Editing a nanobody against UPF0225 protein F9K25_04390

The target is UPF0225 protein F9K25_04390 from Pseudomonadota, possibly a single domain of it.

Target sequence: MNAGSACPCDLGKAYAACCGPYLDHAQRPATAEALMRSRYSGYVLARKDYLLRTWHESTRPGALDLNDAGTVRWLGLKILRTEAGGPDDARGVVEFVARYKVGGKAHRLHETSRFVREGGQWFYLDGA

Starting nanobody, numbered sequentially rather than by an antibody scheme: EVQLVESGGGLVQAGGSLRLSCVASGITDPLIYMAWYRQPPGNERDWVATITIRYTSYADSVKGRFTVSRDNAKNTLYLQMNSLEPEDTATYYCWDRDYKIWGQGTLVTVSS

Computed backbone of the complex, before any changes:
């Protein structure tokens, strides 16, 4: 991803000032929302290793295969709400909608994701 | 009414293969998040594999041996099971997260 390119998770921000530090430079998101946004960018950019290492061990799959980027075109992300998930919280919830296209038709992925913070680091737990 | 119906189970020798199918009917929205689970005799239902719009994922116990796929034109989810072991003996269920429904299950018996 070009450092000057728009971030997948927020088209109004440069990637290098948004998710780039987390995906490319081993910085840790301070909040559940920041982790969630970086994982969305991870899916868009096919960063499998990032997705696995930010997935909580209790729910992490044994094997993960990402969909081909050419099959799904991601159009944007909107955070609907958060519950806790601040820098000092142990748990967080992020509800979001991601828009995408498959075969020329637009769709919405609506998910409520849970996060936990352990050892100063946020992890994705599961979604509903 | 949305329904999921599994098929393809049966008796197979260790080392063999089976392909399970799960046909969805009554669908009004795209199937976004589906999974296979299995319930060994006398045990709880265990997660096997998930297929979503973003990824396909597998439990450690089946990775490299099982492959999930789907045919959207037929509203059908598949589980290709290779290198079967007696420990894979279970009733296999498909599940859809958004509709919150289970199929009836199909029995797989792997003999040694």
């Amino acid at each position: 991803m070009n450092a000057g390119s728009a971030c997948p998770c927020d088209l109004g921000k440069a990637y290098a000032a948004c998710c780039g530090p987390y995906l490319d430079h081993a910085q840790r998101p301070a909040t559940a929302e920041a982790l969630m946004r970086s994982r969305y960018s991870g899916y868009v950019l096919a960063r499998k290793d990032y997705l696995l290492r930010t997935w909580h061990e209790s729910t992490r799959p044994g094997a993960l295969d990402l969909n081909d980027a050419g099959t799904v075109r991601w159009l944007g992300l909107k955070i609907l709400r958060t519950e806790a998930g601040g820098p000092d919280d142990a748990r967080g919830v992020v509800e979001f909608v991601a828009r995408y296209k498959v075969g020329g038709k637009a769709h919405r992925l609506h998910e409520t994701s849970r996060f936990v913070r352990e050892g100063g680091q946020w992890f994705y737990l599961d979604g509903a | 009414e949305v329904q999921l119906v599994e098929s393809g189970g049966g008796l197979v020798q260790a080392g063999g293969s089976l392909r399970l199918s799960c046909v969805a009917s009554g669908i009004t929205d795209p199937l976004i998040y589906m999974a296979w689970y299995r319930q060994p005799p006398g045990n709880e239902r265990d997660w096997v594999a998930t297929i979503t719009i973003r990824y396909t994922s597998y439990a450690d116990s089946v990775k490299g041996r099982f492959t999930v796929s789907r045919d959207n034109a037929k509203n059908t989810l598949y589980l290709q099971m290779n290198s079967l072991e007696p420990e894979d003996t279970a009733t296999y269920y498909c599940w859809d997260r958004d509709y919150k429904i289970w199929g009836q299950g199909t029995l797989v018996t792997v003999s040694s």

All structures and binding effects here are predictions drawn from modelled interfaces, not measurements.

1. The first mutant carries Y58N. In the binder's CDR2, Tyr58 forms backbone hydrogen bonds with target Gly62 and Ala63 and rests against Ala63. Predicted binding is reduced, so the starting design remains the parent sequence. Asn58 only grazes Ala63 and the backbone bonds disappear, suggesting that the larger side chain helps keep the two strands paired.

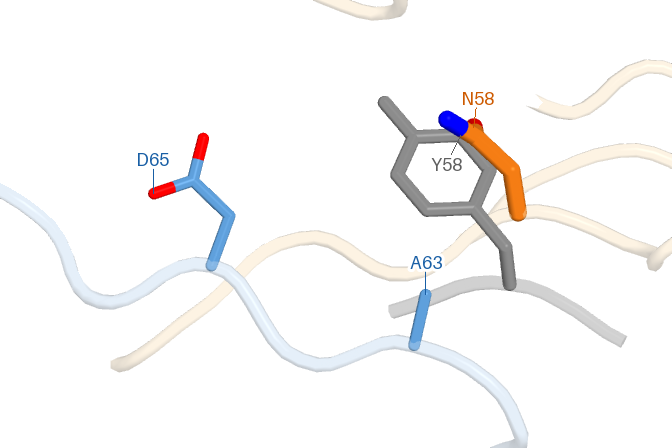
Y58N near target Ala63 and Asp65, with the old side chain gray, the new one orange and target residues blue. The close-ups each come from a single predicted structure, whose polar contacts are dashed; the text goes by what most predictions agree on, which may be fewer bonds.

2. This mutant combines P30T in CDR1 with T52I and R54H in CDR2. Binder Pro30 and Thr52 merely brush target His107 and Asn67, respectively. Arg54 lies against target Tyr43, Trp74 and Leu109, bonds backbone to backbone with Asn67, and forms a salt bridge with Glu111. The mutant ranks far lower and is dropped. It has no reliable modelled placement, and the edits' effects cannot be separated.

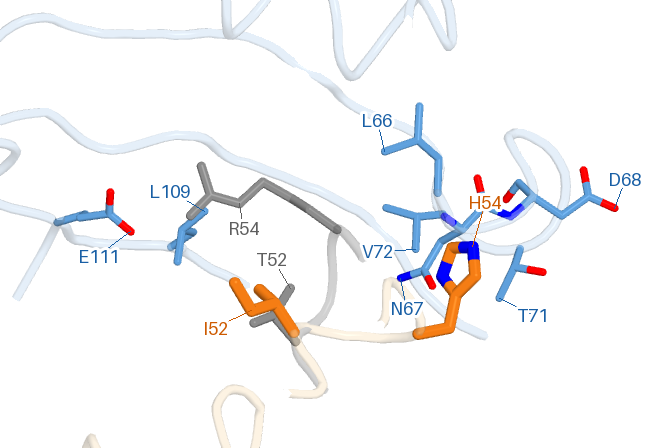
R54H and T52I, laid onto the earlier pose, near target Asn67, Val72, Leu109 and Glu111.

3. T56M replaces a binder threonine whose backbone hydrogen-bonds to that of target Asp65. Predicted binding is essentially unchanged, and the parent sequence stays. Methionine keeps the bond and adds side-chain contact with Asp65, while binder Ile53 loses touch with target Trp74. A main-chain bond can survive a change of side chain, which may explain the tolerance.

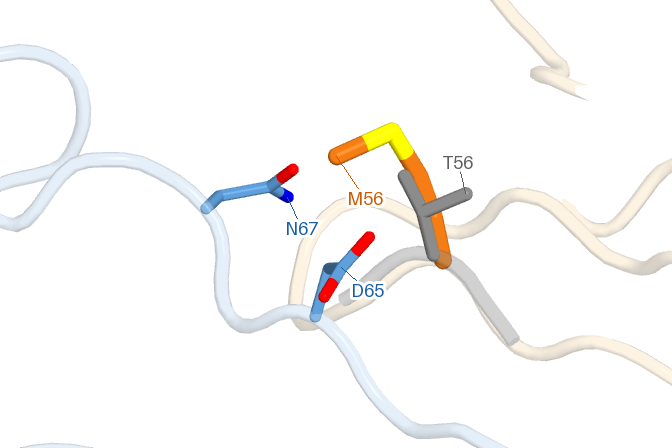
T56M beside target Asp65 and Asn67.

4. Next come I53V, T56S and S57A, all in CDR2. Binder Ile53 sits against target Val72, Trp74 and Tyr100 and has a backbone hydrogen bond to Asn67. Thr56 pairs with target Asp65, and Ser57 touches Pro61. The modelled interaction gets stronger, and this mutant becomes the parent sequence. The smaller residues keep these contacts except the one with Trp74. Less bulk may let the loop settle more comfortably, but no single edit can be credited.

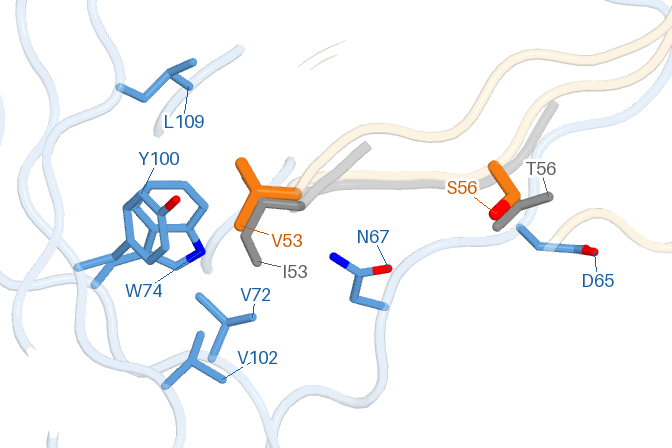
I53V and T56S with target Asp65, Asn67, Val72, Trp74 and Tyr100.

5. The edits are I32V, Y55F and Y58R. Binder Ile32, in CDR1, skims target Arg108 and Leu109. Tyr55 nestles against target Tyr43, Trp55 and Leu64, and Tyr58 pairs with Gly62 and Ala63. The mutant ranks lower and is set aside. Val32 remains peripheral, Phe55 adds target Leu66 to its neighbors, and Arg58 keeps the pairing while gaining a salt bridge to Asp65. These gains do not explain the decline.

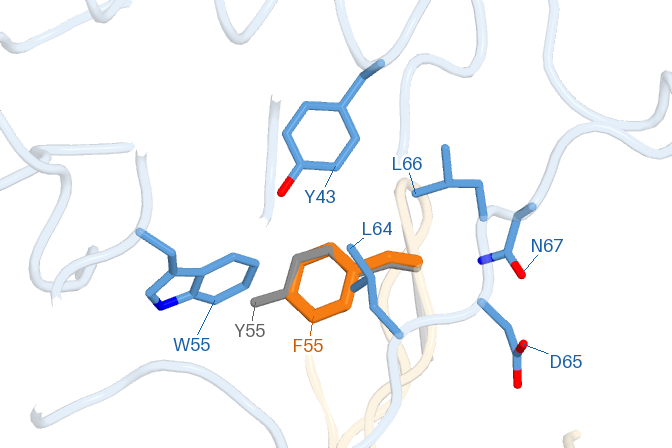
Y55F among target Tyr43, Trp55, Leu64 and Leu66.

6. Y55N removes the binder ring that lies against target Tyr43, Trp55 and Leu64. This edit is predicted to impair binding severely and is not kept. No dependable pose emerges. A short, polar asparagine probably cannot cover this aromatic and aliphatic patch as tyrosine does.

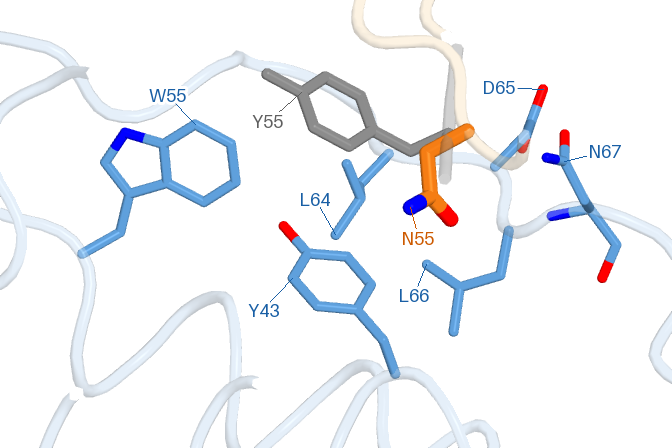
Y55N, laid onto the earlier pose, near target Tyr43, Trp55 and Leu64.

7. R54S, Y55N and S56I alter consecutive binder residues. Arg54 reaches target Tyr43, Trp74, Leu109, Asn67 and Glu111, Tyr55 covers the patch around Leu64, and Ser56 pairs with Asp65. Predicted binding is greatly reduced, leaving the parent sequence in place. The complex has no trustworthy arrangement. Since Y55N alone does the same, this result says little about the other edits.

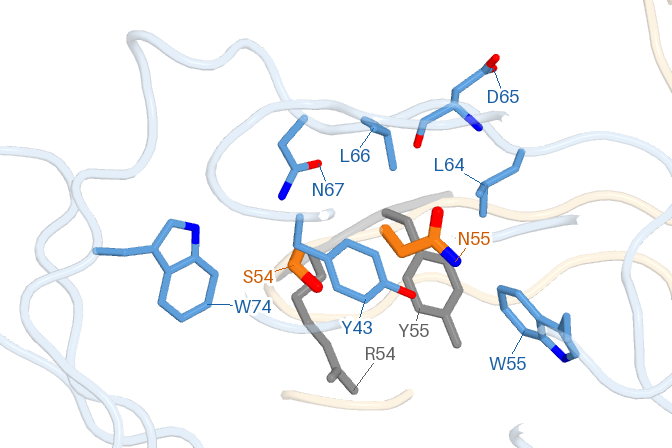
R54S and Y55N, laid onto the earlier pose, near target Tyr43, Trp55, Leu64 and Trp74.

8. This mutant has R54Y, Y55F and, in CDR3, R97Y. Both binder arginines form salt bridges with target Glu111, and Arg97 also hydrogen-bonds to the backbone of Gly127 and touches Ala128. Tyr55 meets target Tyr43, Trp55 and Leu64. The mutant ranks much lower and is discarded. Its placement is uncertain. Removing both positive partners of Glu111 could be costly, as could the added rings, but neither effect is isolated.

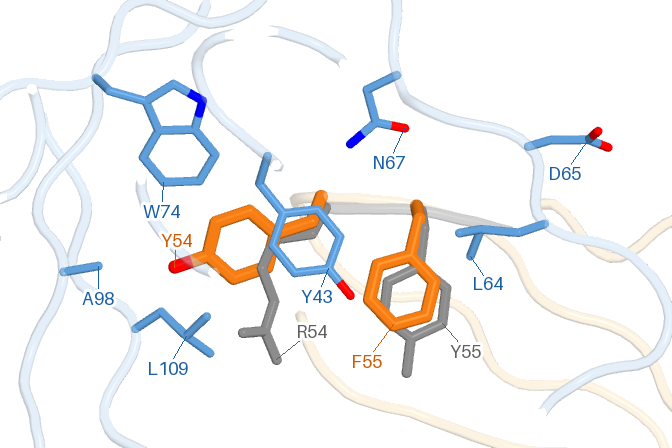
R54Y and Y55F near target Tyr43, Leu64, Trp74 and Leu109.

9. Y58K edits the binder tyrosine paired with target Gly62 and Ala63. The modelled interaction gets weaker, so tyrosine stays. Lysine preserves the local contacts, although binder Arg97 loses its hydrogen bond to target Gly127. Backbone pairing alone seems insufficient here, and a flexible chain may support the pose less well than the tyrosine ring.

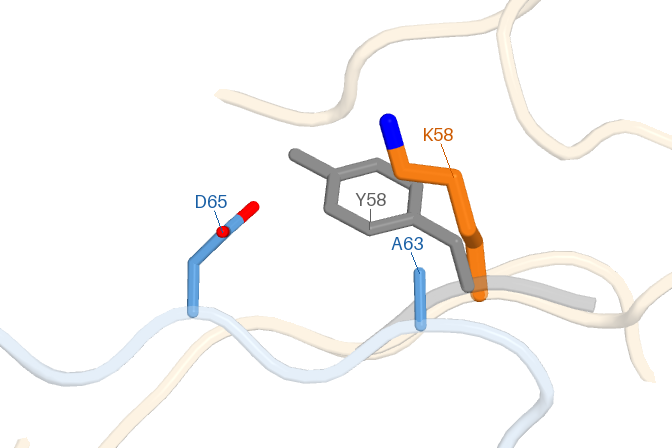
Y58K beside target Ala63 and Asp65.

10. V53I, R54H and Y58F come together. Binder Val53 touches target Val72 and Tyr100 and bonds to Asn67, Arg54 extends past Tyr43 and Trp74 to Leu109 and Glu111, and Tyr58 pairs with Gly62 and Ala63. Predicted binding is reduced, and the edits are dropped. Ile53 trades Val72 for Trp74, His54 retains only Tyr43 and Trp74, and both lose their bonds to Asn67. Phe58 keeps tyrosine's contacts. The loop may be seated less well, though the responsible edit is unclear.

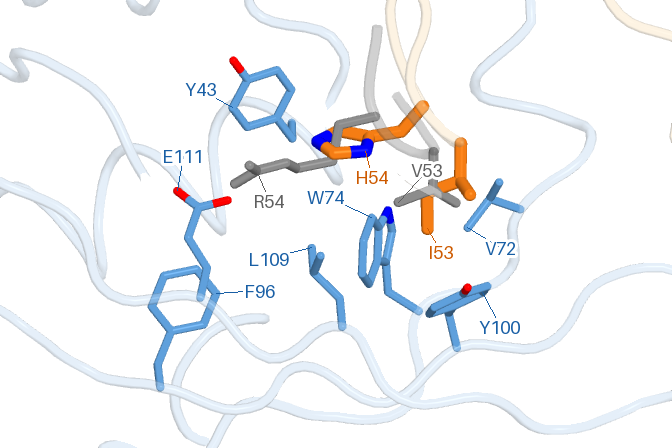
R54H and V53I among target Tyr43, Val72, Trp74, Tyr100, Leu109 and Glu111.

11. A57L enlarges the binder residue touching target Pro61. The mutant ranks far below the parent sequence and is not retained. The model cannot place it with confidence. Serine and alanine both fit here, so leucine is probably too bulky for the space beside the target strand.

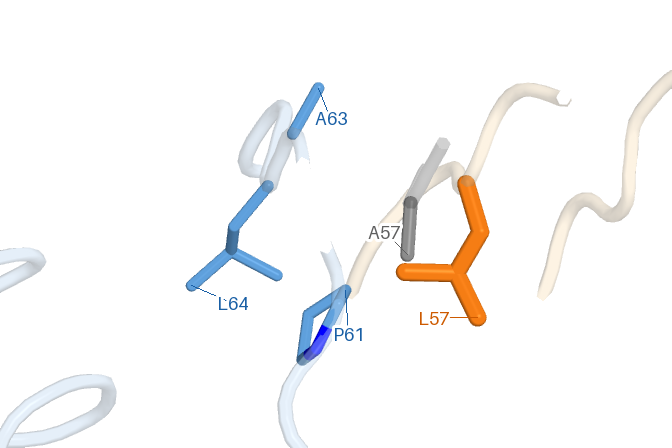
A57L next to target Pro61, Ala63 and Leu64.

12. The edits are T52I, Y55W and S56D. Binder Thr52 lightly touches target Asn67, Tyr55 lies against Tyr43, Trp55 and Leu64, and Ser56 pairs with Asp65. Together they are predicted to impair binding greatly, and none is kept. No reliable pose results. Tryptophan might crowd the patch and aspartate might repel target Asp65, but this mutant cannot distinguish the causes.

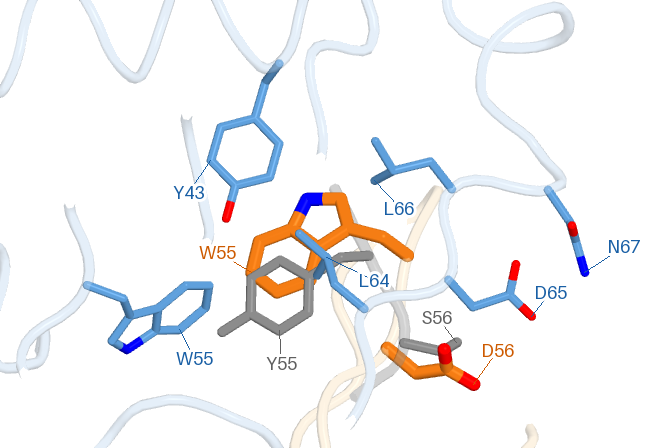
Y55W and S56D near target Tyr43, Trp55, Leu64 and Asp65.

13. S56R replaces the binder serine whose backbone pairs with target Asp65. Predicted binding is improved, making this the new parent sequence. Arg56 keeps the bond and lays its side chain against Asp65, while binder Val53 gains contact with target Trp74. Methionine also touched Asp65 without benefit, so the advantage probably comes from positive charge near target Asp65 and Asp68.

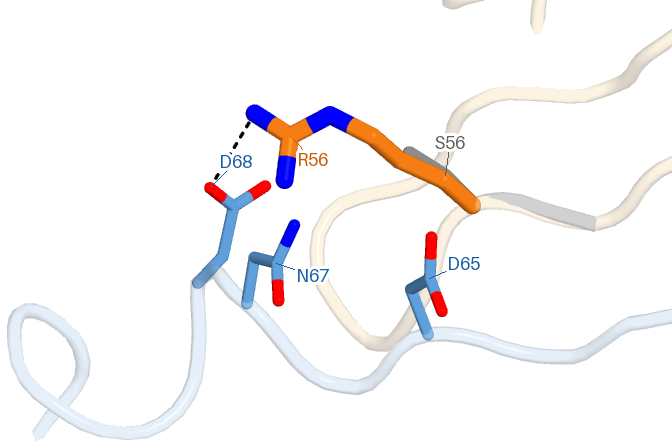
S56R with target Asp65, Asn67 and Asp68.

14. R56D reverses the charge of the binder residue that bonds to and rests on target Asp65. The modelled interaction gets much weaker, and arginine is retained. Asp56 makes no consistent target contact. Binder Val53 also loses target Val72, and Arg97 loses its bond to Gly127. Repulsion from the acidic target stretch is the likely reason.

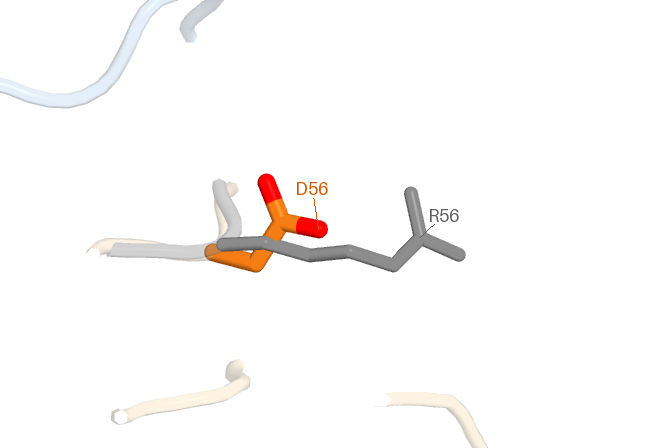
R56D, with the old binder laid onto the new pose and no target residue close enough to draw.

15. This mutant combines V53I, Y55H and Y58F. In the parent sequence, Val53 touches target Val72, Trp74 and Tyr100, Tyr55 touches Tyr43, Trp55, Leu64 and Leu66, and Tyr58 pairs with Gly62 and Ala63. It ranks far lower and is abandoned. Ile53 gains a backbone bond to Asn67 but loses Val72 and Trp74. His55 hydrogen-bonds to Tyr43 but loses Trp55 and Leu66, while Phe58 keeps its pairing. The new polar bonds apparently cannot offset the lost hydrophobic contact.

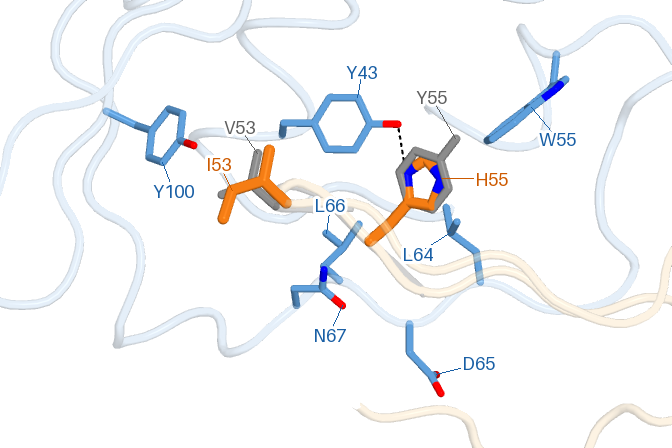
Y55H and V53I near target Tyr43, Trp55, Leu64, Asn67 and Tyr100.

16. V53N puts an amide where the binder's valine meets target Val72, Trp74 and Tyr100. Predicted binding is sharply reduced, so valine stays. Asn53 hydrogen-bonds to Tyr100 and, through its backbone, to Asn67, but leaves Val72 and Trp74. This site seems to favor a nonpolar side chain, perhaps because burying an amide means giving up its bonds to water.

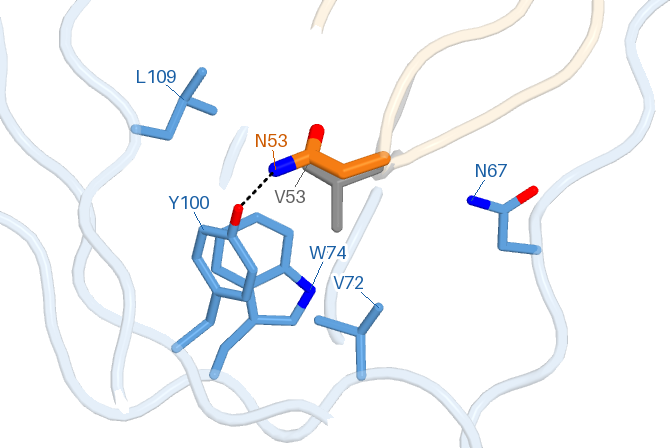
V53N among target Asn67, Val72, Trp74 and Tyr100.

17. R54A shortens the binder arginine that runs along target Tyr43, Trp74 and Leu109 to a salt bridge with Glu111. The mutant ranks higher and becomes the parent sequence. Ala54 touches only Tyr43, so the contacts do not explain the gain. Possibly, fitting a long, charged chain among hydrophobic residues costs more than the salt bridge returns, especially as binder Arg97 already pairs with Glu111.

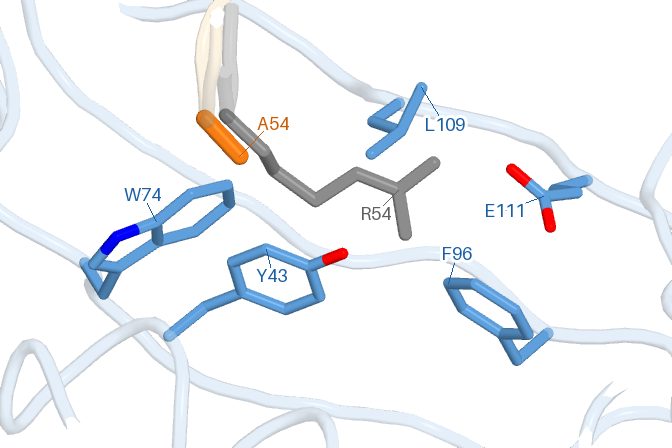
R54A near target Tyr43, Trp74, Leu109 and Glu111.

18. A54M lengthens the binder residue touching target Tyr43. The modelled interaction gets weaker, and alanine is kept. Met54 restores contact with Trp74 and Leu109 and a backbone bond with Asn67. That an uncharged chain also ranks below alanine suggests that bulk itself is unfavorable here, whatever contacts it adds.

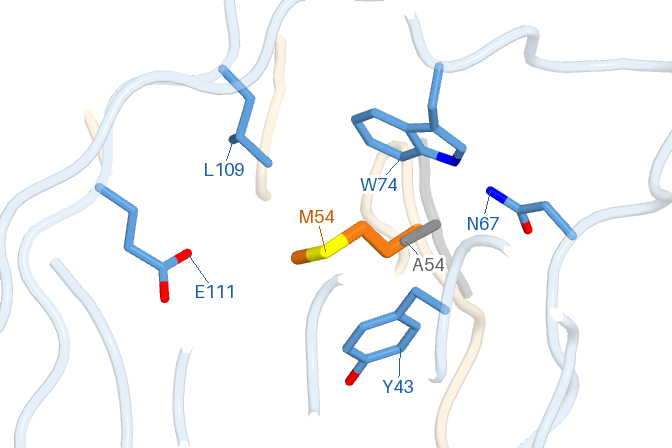
A54M with target Tyr43, Asn67, Trp74 and Leu109.

The best design is mutant 17, which carries I53V, R54A, T56R and S57A relative to the start. It ranks far higher than the starting nanobody, and its interface is predicted with confidence.

Final sequence: EVQLVESGGGLVQAGGSLRLSCVASGITDPLIYMAWYRQPPGNERDWVATITVAYRAYADSVKGRFTVSRDNAKNTLYLQMNSLEPEDTATYYCWDRDYKIWGQGTLVTVSS

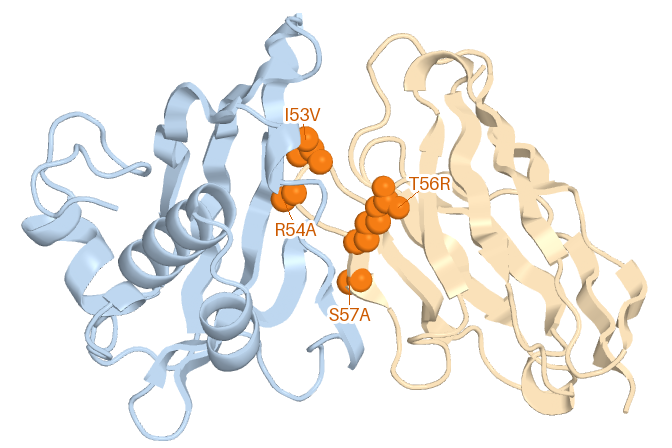
The final complex, with the target pale blue, the binder pale orange and side chains that differ from the start as orange spheres.

The predictions favor a binder whose CDR2 pairs, backbone to backbone, with the target strand from Gly62 to Asp65. Along this loop they favor a compact nonpolar residue such as valine at binder position 53, against target Val72, Trp74 and Tyr100, and alanine at 54, beside Tyr43. Tyrosine is preferred at 55, covering target Tyr43, Trp55 and Leu64. Arginine suits 56, where the final model shows a salt bridge to target Asp68. Position 57 should stay small against target Pro61, and 58 does best as tyrosine against Ala63.

Outside the loop, binder framework residues Trp47 and Lys63 contact the target from Pro61 to Ala63, and Arg97 meets Glu111, Gly127 and Ala128, though none was edited alone. The predictions disfavor small polar residues at binder positions 53 and 55, long side chains at 54, negative charge at 56, bulk at 57, and asparagine or lysine at 58. They reward a side chain that fits its surroundings more consistently than one that simply adds a hydrogen bond or salt bridge.